The target was a GlcNAc-PI de-N-acetylase from Chloroflexota, possibly a single domain of the protein. Its binding site combined a helix and neighboring residues rich in nonpolar side chains with a more polar loop bearing an arginine.

Target sequence: MNETYIPQCAVLIYAHPDDIEFSAGGTAAKWAQNGSQVFFVIITDGNVGSHEEGMTADRLIETRRNEQRAAAEIIGAKECIFLGYHDGLLQPTLELRKELVRLIRRYKPNVVVCGDPTNFFPSETRINHPDHRAAATAALDATFPAAEMPLLYPDMEAEGLTPHKVNYVYVSNPTDEANFYVDTSDSIDYKIQALRKHSSQLGDWDPEEPIKAWNRDTGKKVGFQYAERFLRITLKEPEIESEAGQANE

Starting binder, a nanobody: QVQLQESGGGLVQAGGSLRLSCAASGSNFVILKNGWYRQAPGKEREQVAGILNDGKTNYADSVKGRFTISRDNDTVYLQMNSLKPEDTAVYYCAALVLPDIMSFEFEDYWGQGTQVTVSS

The two are predicted to dock like this:
């Protein structure tokens, strides 16, 4: 378990606005504060009004995007990418996979962060949102094997988007026991402040006590004051780029 | 689902001590707060002591210095010292639970209650 690993570049791929902050906001903030280039990919438009009418849908989409950008600024993310899929209707299509491959090849992340597509039942009283499972499926399929396959997308090669092998995938809320803990003791306040930017979703609910309680309980397992946990999948160990290699230029 | 199970009540002479326990059971939950409440006949239920997830405690003025709330994992305790006849009541443990961080729903759970009787 490498709690001190700081990637050069990370892409976080989730279904709805606020998913990143809940799932990995402390980790994203820690990475950004330690020099990582962090990118947020939000697949759906976030229109979650179960009782809202169509005229308010476009305004809610704009509001939620502005909230997500404000949260990303608190965390220190470089960019939010919105793919505009319909909230509640997401499927892990080949078109979505190709869009995600394009983003992975553009940003060349060391780390991709996403949910667990196999986590159907987070508790005895909950079914995981189908958009969460679809987003996770698409992110994993885009990461491996699609992003690595030189012949799969010849049009991307022509655009200069060359194959890319990600080092690690961090899977949040995994079905299986998490095997990797990130010390978020110094970044949890950024997570909380970023969550507060999602006021259209939170209403009167304040995230400080619930988030601290959850992340404190997680941290106890590994001796941190606060932690976030993941299933970390190693696709390729990071390679050390030598100064000698760069000097030959 | 969380279930709360109380123990430790009974009859005690004034000046004596009792220790109440409340064990929480279930899976995939985080307790945000625990509390001990009491209800004497003909009176409203009142909070006696509370403890937050971070360990901060609070007490009703009537029990400060005599009662101590503590928590060890999913079991909460109420140590009651220097008991007085006016402490006679049914004591309830309560927990505010966060079953899933993504849901924003808090759930209140209550024990069945345990009788504490302090004789003069």
């Amino acid at each position: 378990m490498n709690e001190t690993y700081i990637p050069q570049c990370a892409v976080l791929i989730y279904a709805h606005p606020d998913d990143i902050e809940f799932s990995a906001g402390g980790t994203a903030a820690k990475w950004a504060q330690n020099g990582s280039q962090v990118f947020f990919v939000i697949i759906t438009d976030g229109n979650v009004g179960s009782h809202e009418e169509g005229m308010t849908a476009d305004r809610l989409i704009e509001t939620r995007r502005n909230e997500q950008r404000a949260a990303a600024e608190i965390i220190g993310a470089k960019e939010c990418i919105f793919l505009g899929y319909h909230d509640g209707l997401l499927q892990p299509t080949l078109e979505l996979r190709k869009e995600l491959v394009r983003l992975i090849r553009r940003y060349k992340p060391n780390v991709v962060v996403c949910g667990d597509p196999t986590n159907f039942f987070p508790s005895e009283t909950r079914i995981n949102h189908p958009d969460h499972r679809a987003a996770a499926t698409a992110a994993l399929d885009a990461t491996f094997p699609a992003a690595e396959m030189p012949l799969l997308y010849p049009d991307m090669e022509a655009e200069g988007l060359t194959p890319h092998k990600v080092n690690y995938v961090y899977v949040s809320n995994p079905t299986d026991e998490a095997n990797f803990y990130v010390d978020t003791s110094d970044s949890i306040d950024y997570k909380i402040q970023a969550l507060r930017k999602h006021s259209s979703q939170l209403g009167d609910w304040d995230p400080e006590e619930p988030i601290k309680a959850w992340n404190r309980d997680t941290g106890k397992k590994v001796g941190f004051q606060y932690a976030e946990r993941f299933l970390r999948i190693t696709l390729k160990e990071p390679e050390i780029e030598s100064e000698a290699g760069q000097a030959n230029e | 689902q969380v279930q709360l199970q109380e123990s430790g009540g009974g009859l005690v002479q004034a000046g004596g001590s009792l220790r109440l326990s409340c064990a929480a059971s279930g899976s995939n939950f985080v307790i945000l707060k625990n509390g001990w409440y009491r209800q004497a006949p003909g009176k409203e239920r009142e909070q006696v002591a509370g403890i937050l997830n971070d360990g901060k405690t609070n007490y009703a003025d009537s029990v400060k210095g005599r009662f101590t709330i503590s928590r060890d994992n999913d079991t909460v305790y109420l140590q009651m010292n220097s008991l007085k006849p006016e402490d006679t009541a049914v004591y309830y443990c309560a927990a505010l639970v966060l079953p899933d961080i993504m849901s924003f729903e808090f759930e209140d759970y209550w024990g069945q209650g345990t009788q504490v009787t302090v004789s003069s």

Every gain, loss and tie described here is a computational estimate, as is every structure. Numbering is sequential along each chain, not by an antibody scheme. Edited residues always belong to the binder, and the residues they touch belong to the target.

## Mutant 1: two CDR3 phenylalanines

F104G+F106I replaced rings that lay against the target's F22, L202 and W205 (F104) and its W205 and P210 (F106). The modeled complex suggested looser binding than the start. The mutant could not be placed reliably; glycine may have left a nonpolar patch uncovered and made the loop floppier.

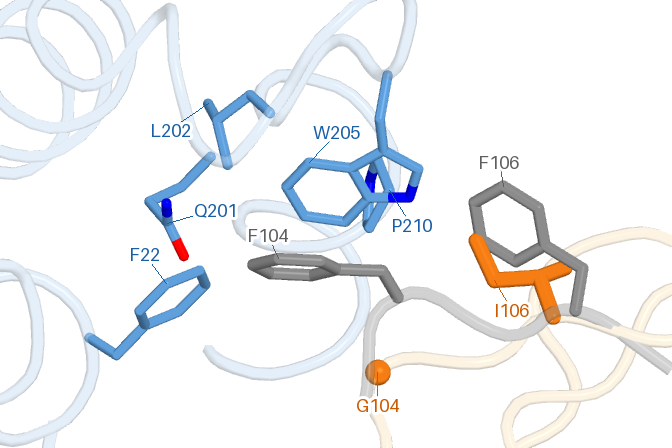
F104G+F106I laid onto the earlier pose near target F22, L202, W205 and P210, with old side chains gray, new ones orange and target residues blue. Here and below, any dashes link polar atoms that lie close in one sampled model; the text follows the consensus of the predictions, so the two can differ.

## Mutant 2: the middle of CDR3

I101F+M102K changed an isoleucine touching the target's I211 and W214 and a methionine touching D19 and F22. My read of the prediction was a probable loss in affinity. No dependable binding mode emerged. The ring may have been too bulky, or the lysine costly to bury.

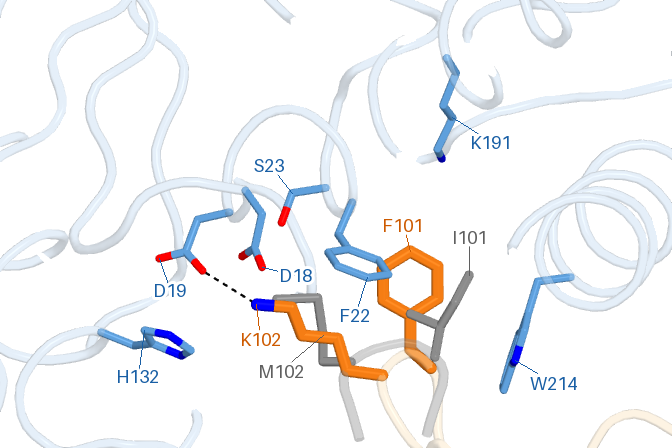
I101F+M102K with target D19, F22, H132 and W214.

## Mutant 3: positions 98 and 103

L98P+S103Q altered a leucine resting on the target's P210 and W214 and a serine grazing R126. The pair seemed to hurt predicted binding. Placement was uncertain, though proline could have bent the backbone while giving up leucine's reach.

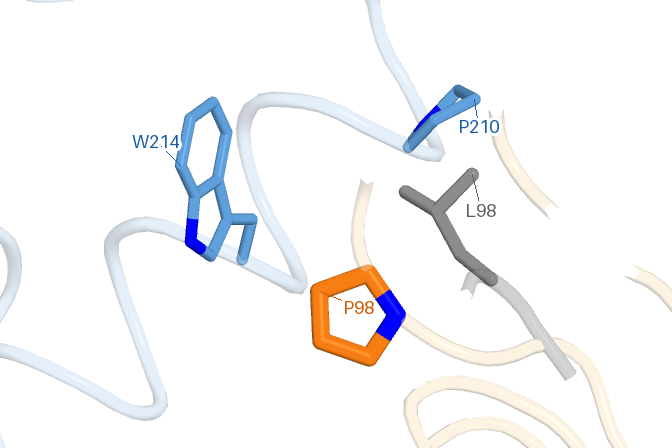
L98P beside target P210 and W214.

## Mutant 4: CDR1 and CDR3

In L32N+L98R+D100W+F106K, L32 had skimmed the target helix, L98 and F106 had covered P210 and nearby tryptophans, and D100 had formed a salt bridge with R126. Predicted recognition was far poorer than in the best design so far. No credible complex formed, plausibly because charges replaced nonpolar packing while an existing ion pair was removed.

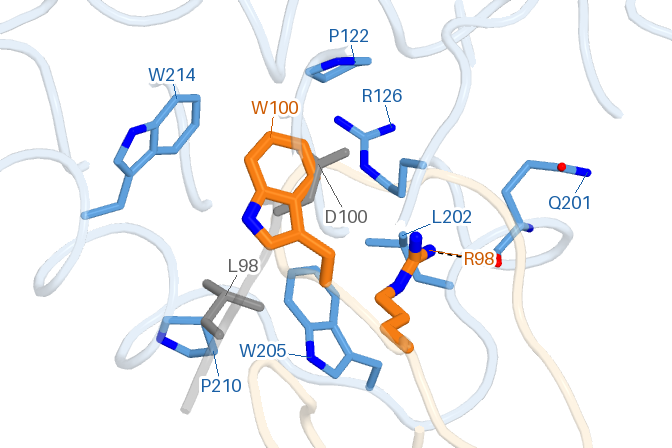
D100W and L98R among target R126, W205, P210 and W214.

## Mutant 5: CDR1 and CDR2

N28T+L52F changed an asparagine brushing the target's P122 and S123 and a leucine with no lasting contact. With these edits, the binder was expected to bind about equally well. Neither new residue engaged the target consistently, which probably explained the tie.

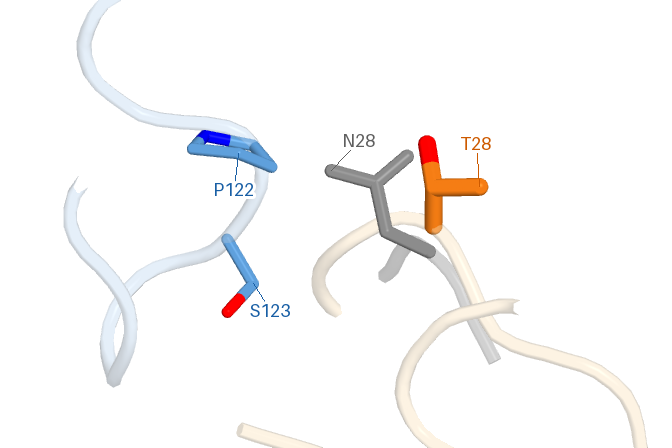
N28T near target P122 and S123.

## Mutant 6: all three loops

V30I+L52F+L98R+D100L revisited the noncontacting L52, L98 on the target's P210 and W214, and D100 at R126, and changed V30, which sat on A213 and W214. Computed affinity was lower than that of the best design so far. The pose was unresolved, but the mutant shared two possible liabilities with mutant 4: arginine facing a nonpolar surface and no acid at 100.

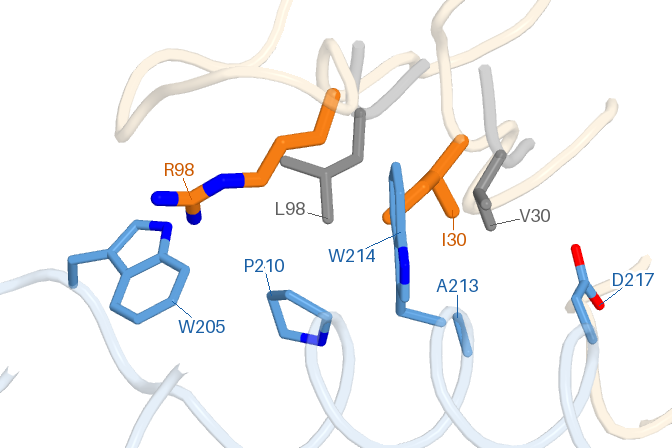
V30I and L98R laid onto the earlier pose, with target P210, A213 and W214.

## Mutant 7: around target W214

V30F+L98I changed two residues touching the target's W214, with V30 also on A213 and L98 on P210. The model suggested weaker binding and offered no trustworthy arrangement. Phenylalanine may have overfilled valine's space against the helix.

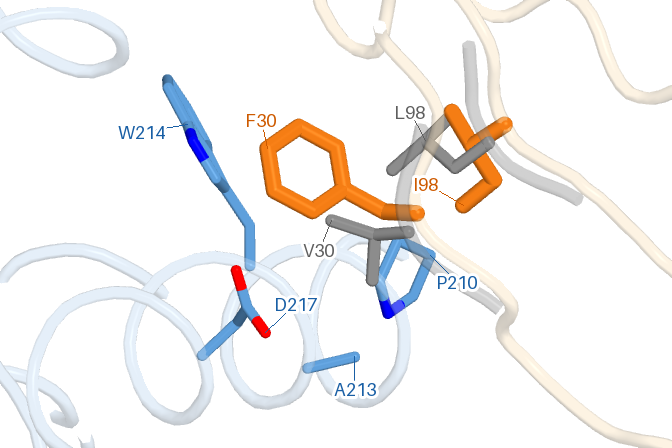
V30F+L98I against target P210, A213, W214 and D217.

## Mutant 8: facing the target loop

S27R+D100E replaced a serine just reaching the target's E124 and the aspartate paired with R126. I read the prediction as a likely drop in affinity. Both new charges looked complementary, yet the mutant found no clear position, so contacts could not explain the result.

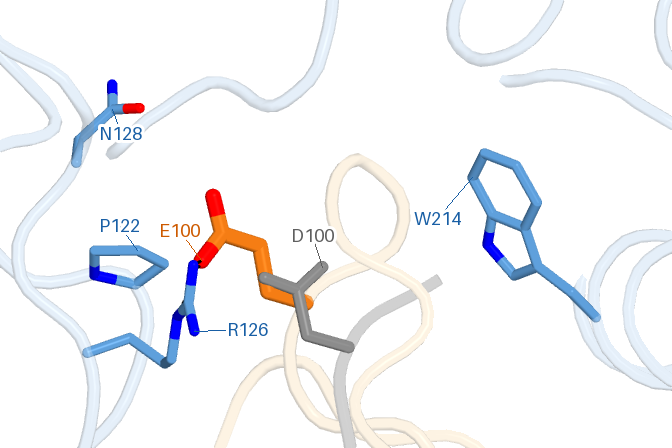
D100E near target P122, R126, N128 and W214.

## Mutant 9: positions 54 and 101

D54Y+I101V changed an aspartate at the fringe of the target's R216 and the isoleucine on I211 and W214. The edits appeared to harm modeled binding. With the placement in doubt, one possibility was that the shorter valine underfilled the space.

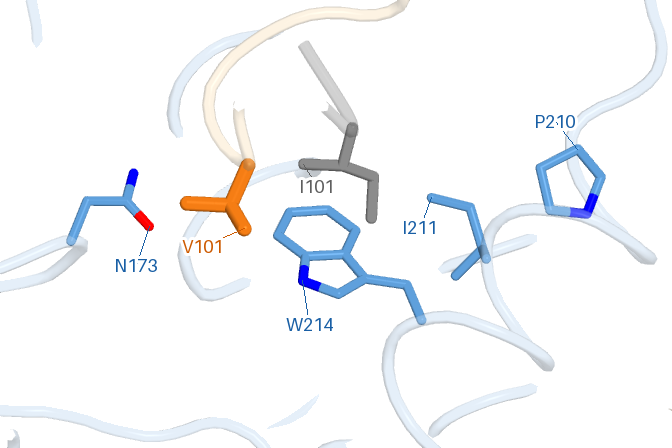
I101V with target N173, P210, I211 and W214.

## Mutant 10: positions 98 and 100

L98F+D100P replaced the leucine on the target's P210 and W214 and the salt bridge to R126. Predicted recognition roughly equaled that of the best design so far. The binder shifted: F98 and P100 both met W214, while I101 left it. Binder L32 gained packing on target P210, and binder Q1 a backbone hydrogen bond to E124, perhaps offsetting the lost ion pair.

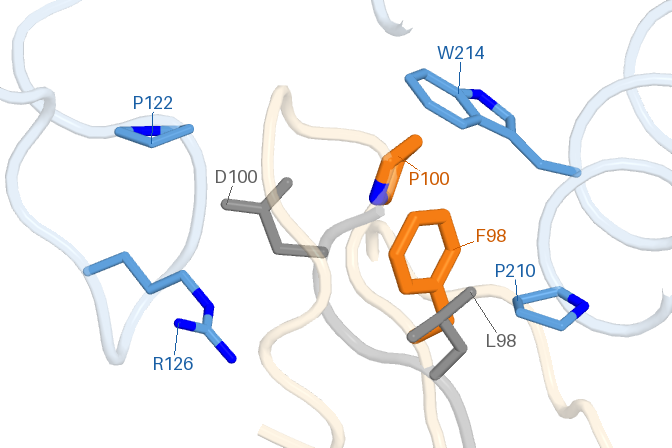
D100P and L98F with target P122, R126, P210 and W214.

## Mutant 11: positions 99 and 102

P99L+M102P changed a proline grazing the target's W214 and the methionine on D19 and F22. The binder was predicted to bind about as well as before. In a shifted pose, L99 lay on R126 and P102 on D19 and H132, but D100 lost its salt bridge and L98 left P210. Gains and losses apparently canceled.

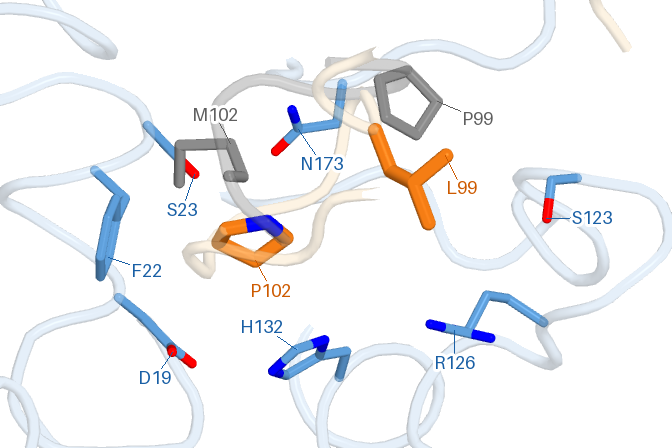
M102P and P99L, with the old binder laid onto the new pose, near target D19, F22, R126 and H132.

## Mutant 12: positions 53 and 104

In N53W+F104G, N53 had touched the target's A213 and hydrogen-bonded to R216 and D217, while F104 had covered F22, L202 and W205. Affinity seemed lower by computation, and no convincing complex emerged. Glycine at 104, shared with mutant 1, was the likelier cause.

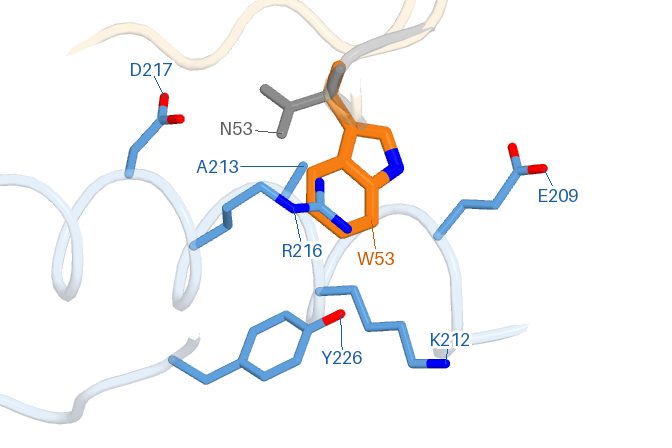
N53W laid onto the earlier pose, with target K212, A213, R216 and D217.

## Mutant 13: positions 98 and 99

L98I+P99L changed the leucine on the target's P210 and W214 and the proline skimming W214. The modeled complex suggested much tighter binding, making this the best design so far.

The edited positions kept their contacts. Elsewhere, binder I101 gained packing on target W205 and P210, and binder S103 a hydrogen bond to R126, although N53 lost its bond to D217. Removing proline beside a branched isoleucine may have let CDR3 settle better. Each edit had appeared with another partner without a gain, so context evidently mattered.

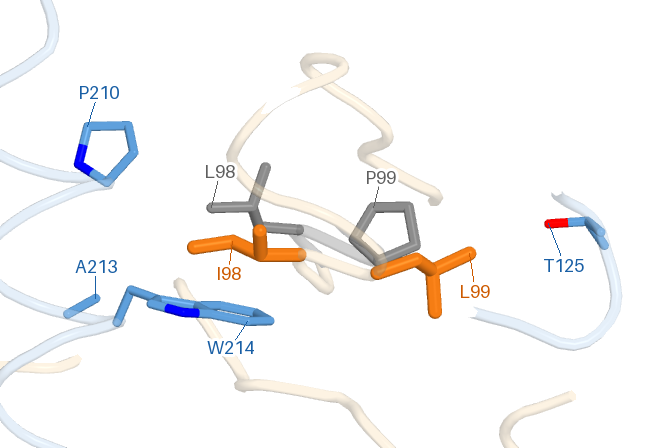
L98I+P99L with target T125, P210, A213 and W214.

## Mutant 14: positions 54 and 103

D54W+S103D, built on mutant 13, replaced an aspartate near the target's like-charged E209 and the serine bonded to R126. My read of the prediction was a large loss in affinity. W54 rested on E209, but D103 made no stable contact, and binder E105 lost its hydrogen bond to target T125. Another acid beside the binder's D100 and E105 may have disturbed this polar network.

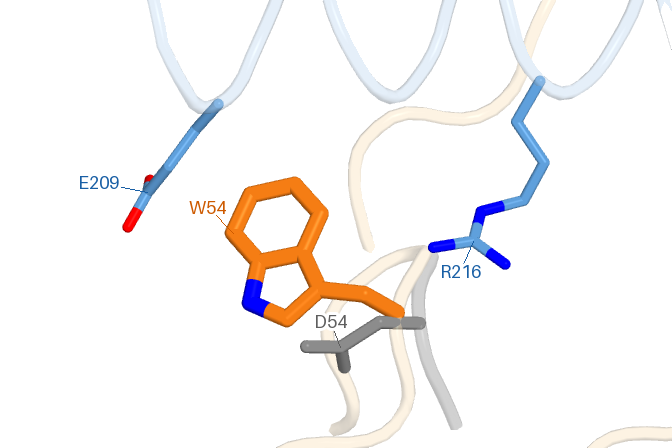
D54W beside target E209 and R216.

## Mutant 15: the end of CDR3

E105D+E107R changed a glutamate that hydrogen-bonded to the target's T125 and paired with R126, and another with no persistent contact. The pair seemed to help predicted binding and was carried forward.

D105 kept both interactions, added a hydrogen bond to S123 and packed against R126. R107 bonded to T125 despite lying near the positive R126. The shorter acid may have drawn the loops together, since binder S103 and F104 now made backbone hydrogen bonds to R126, replacing the earlier S103 bond.

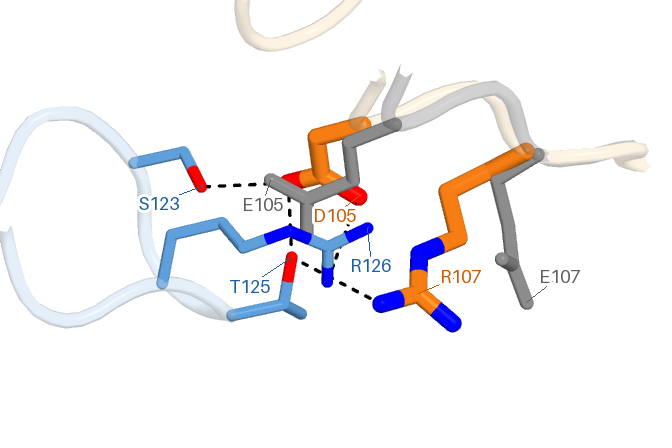
E105D+E107R with target S123, T125 and R126.

## Mutant 16: positions 53 and 102

N53W+M102Y replaced the asparagine on the target's A213 and R216 and the methionine, which by then touched D19 and H132. Modeled recognition was about equal to that of mutant 15, which remained the best design so far. W53 spread over E209, K212, A213 and R216, while Y102 reached F22, S23 and N173. The new surface apparently only made up for the contacts given up.

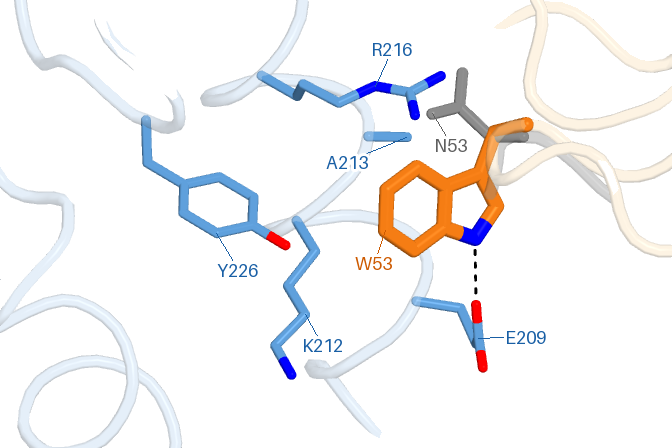
N53W with target E209, K212, A213, R216 and Y226.

## Mutant 17: CDR2 and CDR3

N53W+M102Y+F104P+F106I repeated those edits and also replaced F104, on the target's F22, L202 and W205, and F106, on W205 and P210. The binder was predicted to bind better than mutant 15, and all four edits were kept.

W53 lay along K212, A213 and R216, and Y102 touched S23 and N173. P104 retained F22, W205 and the backbone bond to R126, while I106 retained W205 and P210. Comparison with mutant 16 pointed to F104P+F106I, at least alongside the other two edits. Unlike glycine, proline offered nonpolar surface and may have stiffened the loop.

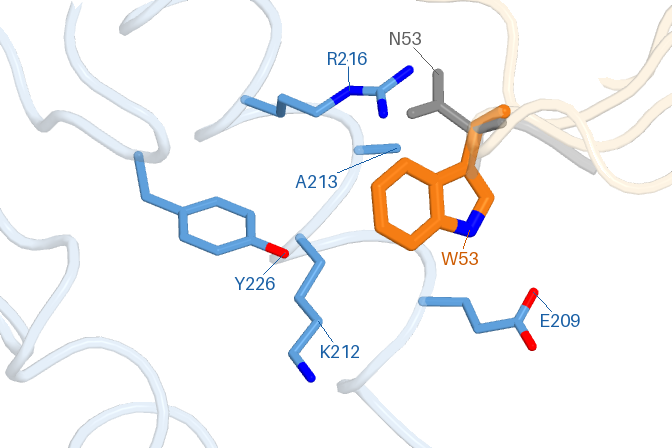
N53W among target E209, K212, A213, R216 and Y226.

## What the predictions favored

Mutant 17 was the best overall, with a confidently modeled interface and far better predicted binding than the start. It carried N53W+L98I+P99L+M102Y+F104P+E105D+F106I+E107R.

Final sequence: QVQLQESGGGLVQAGGSLRLSCAASGSNFVILKNGWYRQAPGKEREQVAGILWDGKTNYADSVKGRFTISRDNDTVYLQMNSLKPEDTAVYYCAALVILDIYSPDIRDYWGQGTQVTVSS

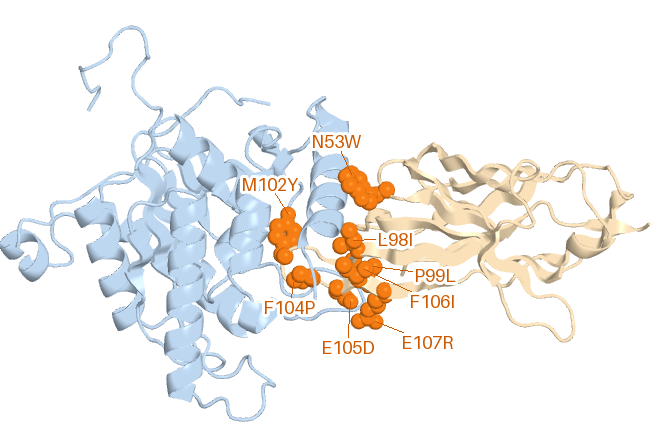
The final complex, with the target pale blue, the binder pale orange and side chains that differ from the start as orange spheres.

The predictions favored compact nonpolar side chains at binder positions 30, 98, 101, 104 and 106, covering the target's F22, W205, P210, I211, A213 and W214. Leucine at 99 suited isoleucine at 98. The target's R126 was best served by aspartates at 100 and 105 and backbone hydrogen bonds from 103 and 104, with arginine at 107 against T125. Large aromatics at 53 and 102 were accommodated without a clear benefit of their own.

The predictions disfavored designs with glycine at 104, positive charges at 98, 102 or 106, an acid at 103, or a resized side chain at 30 or 101. Each was tested only alongside other edits, so these were cautions rather than isolated effects.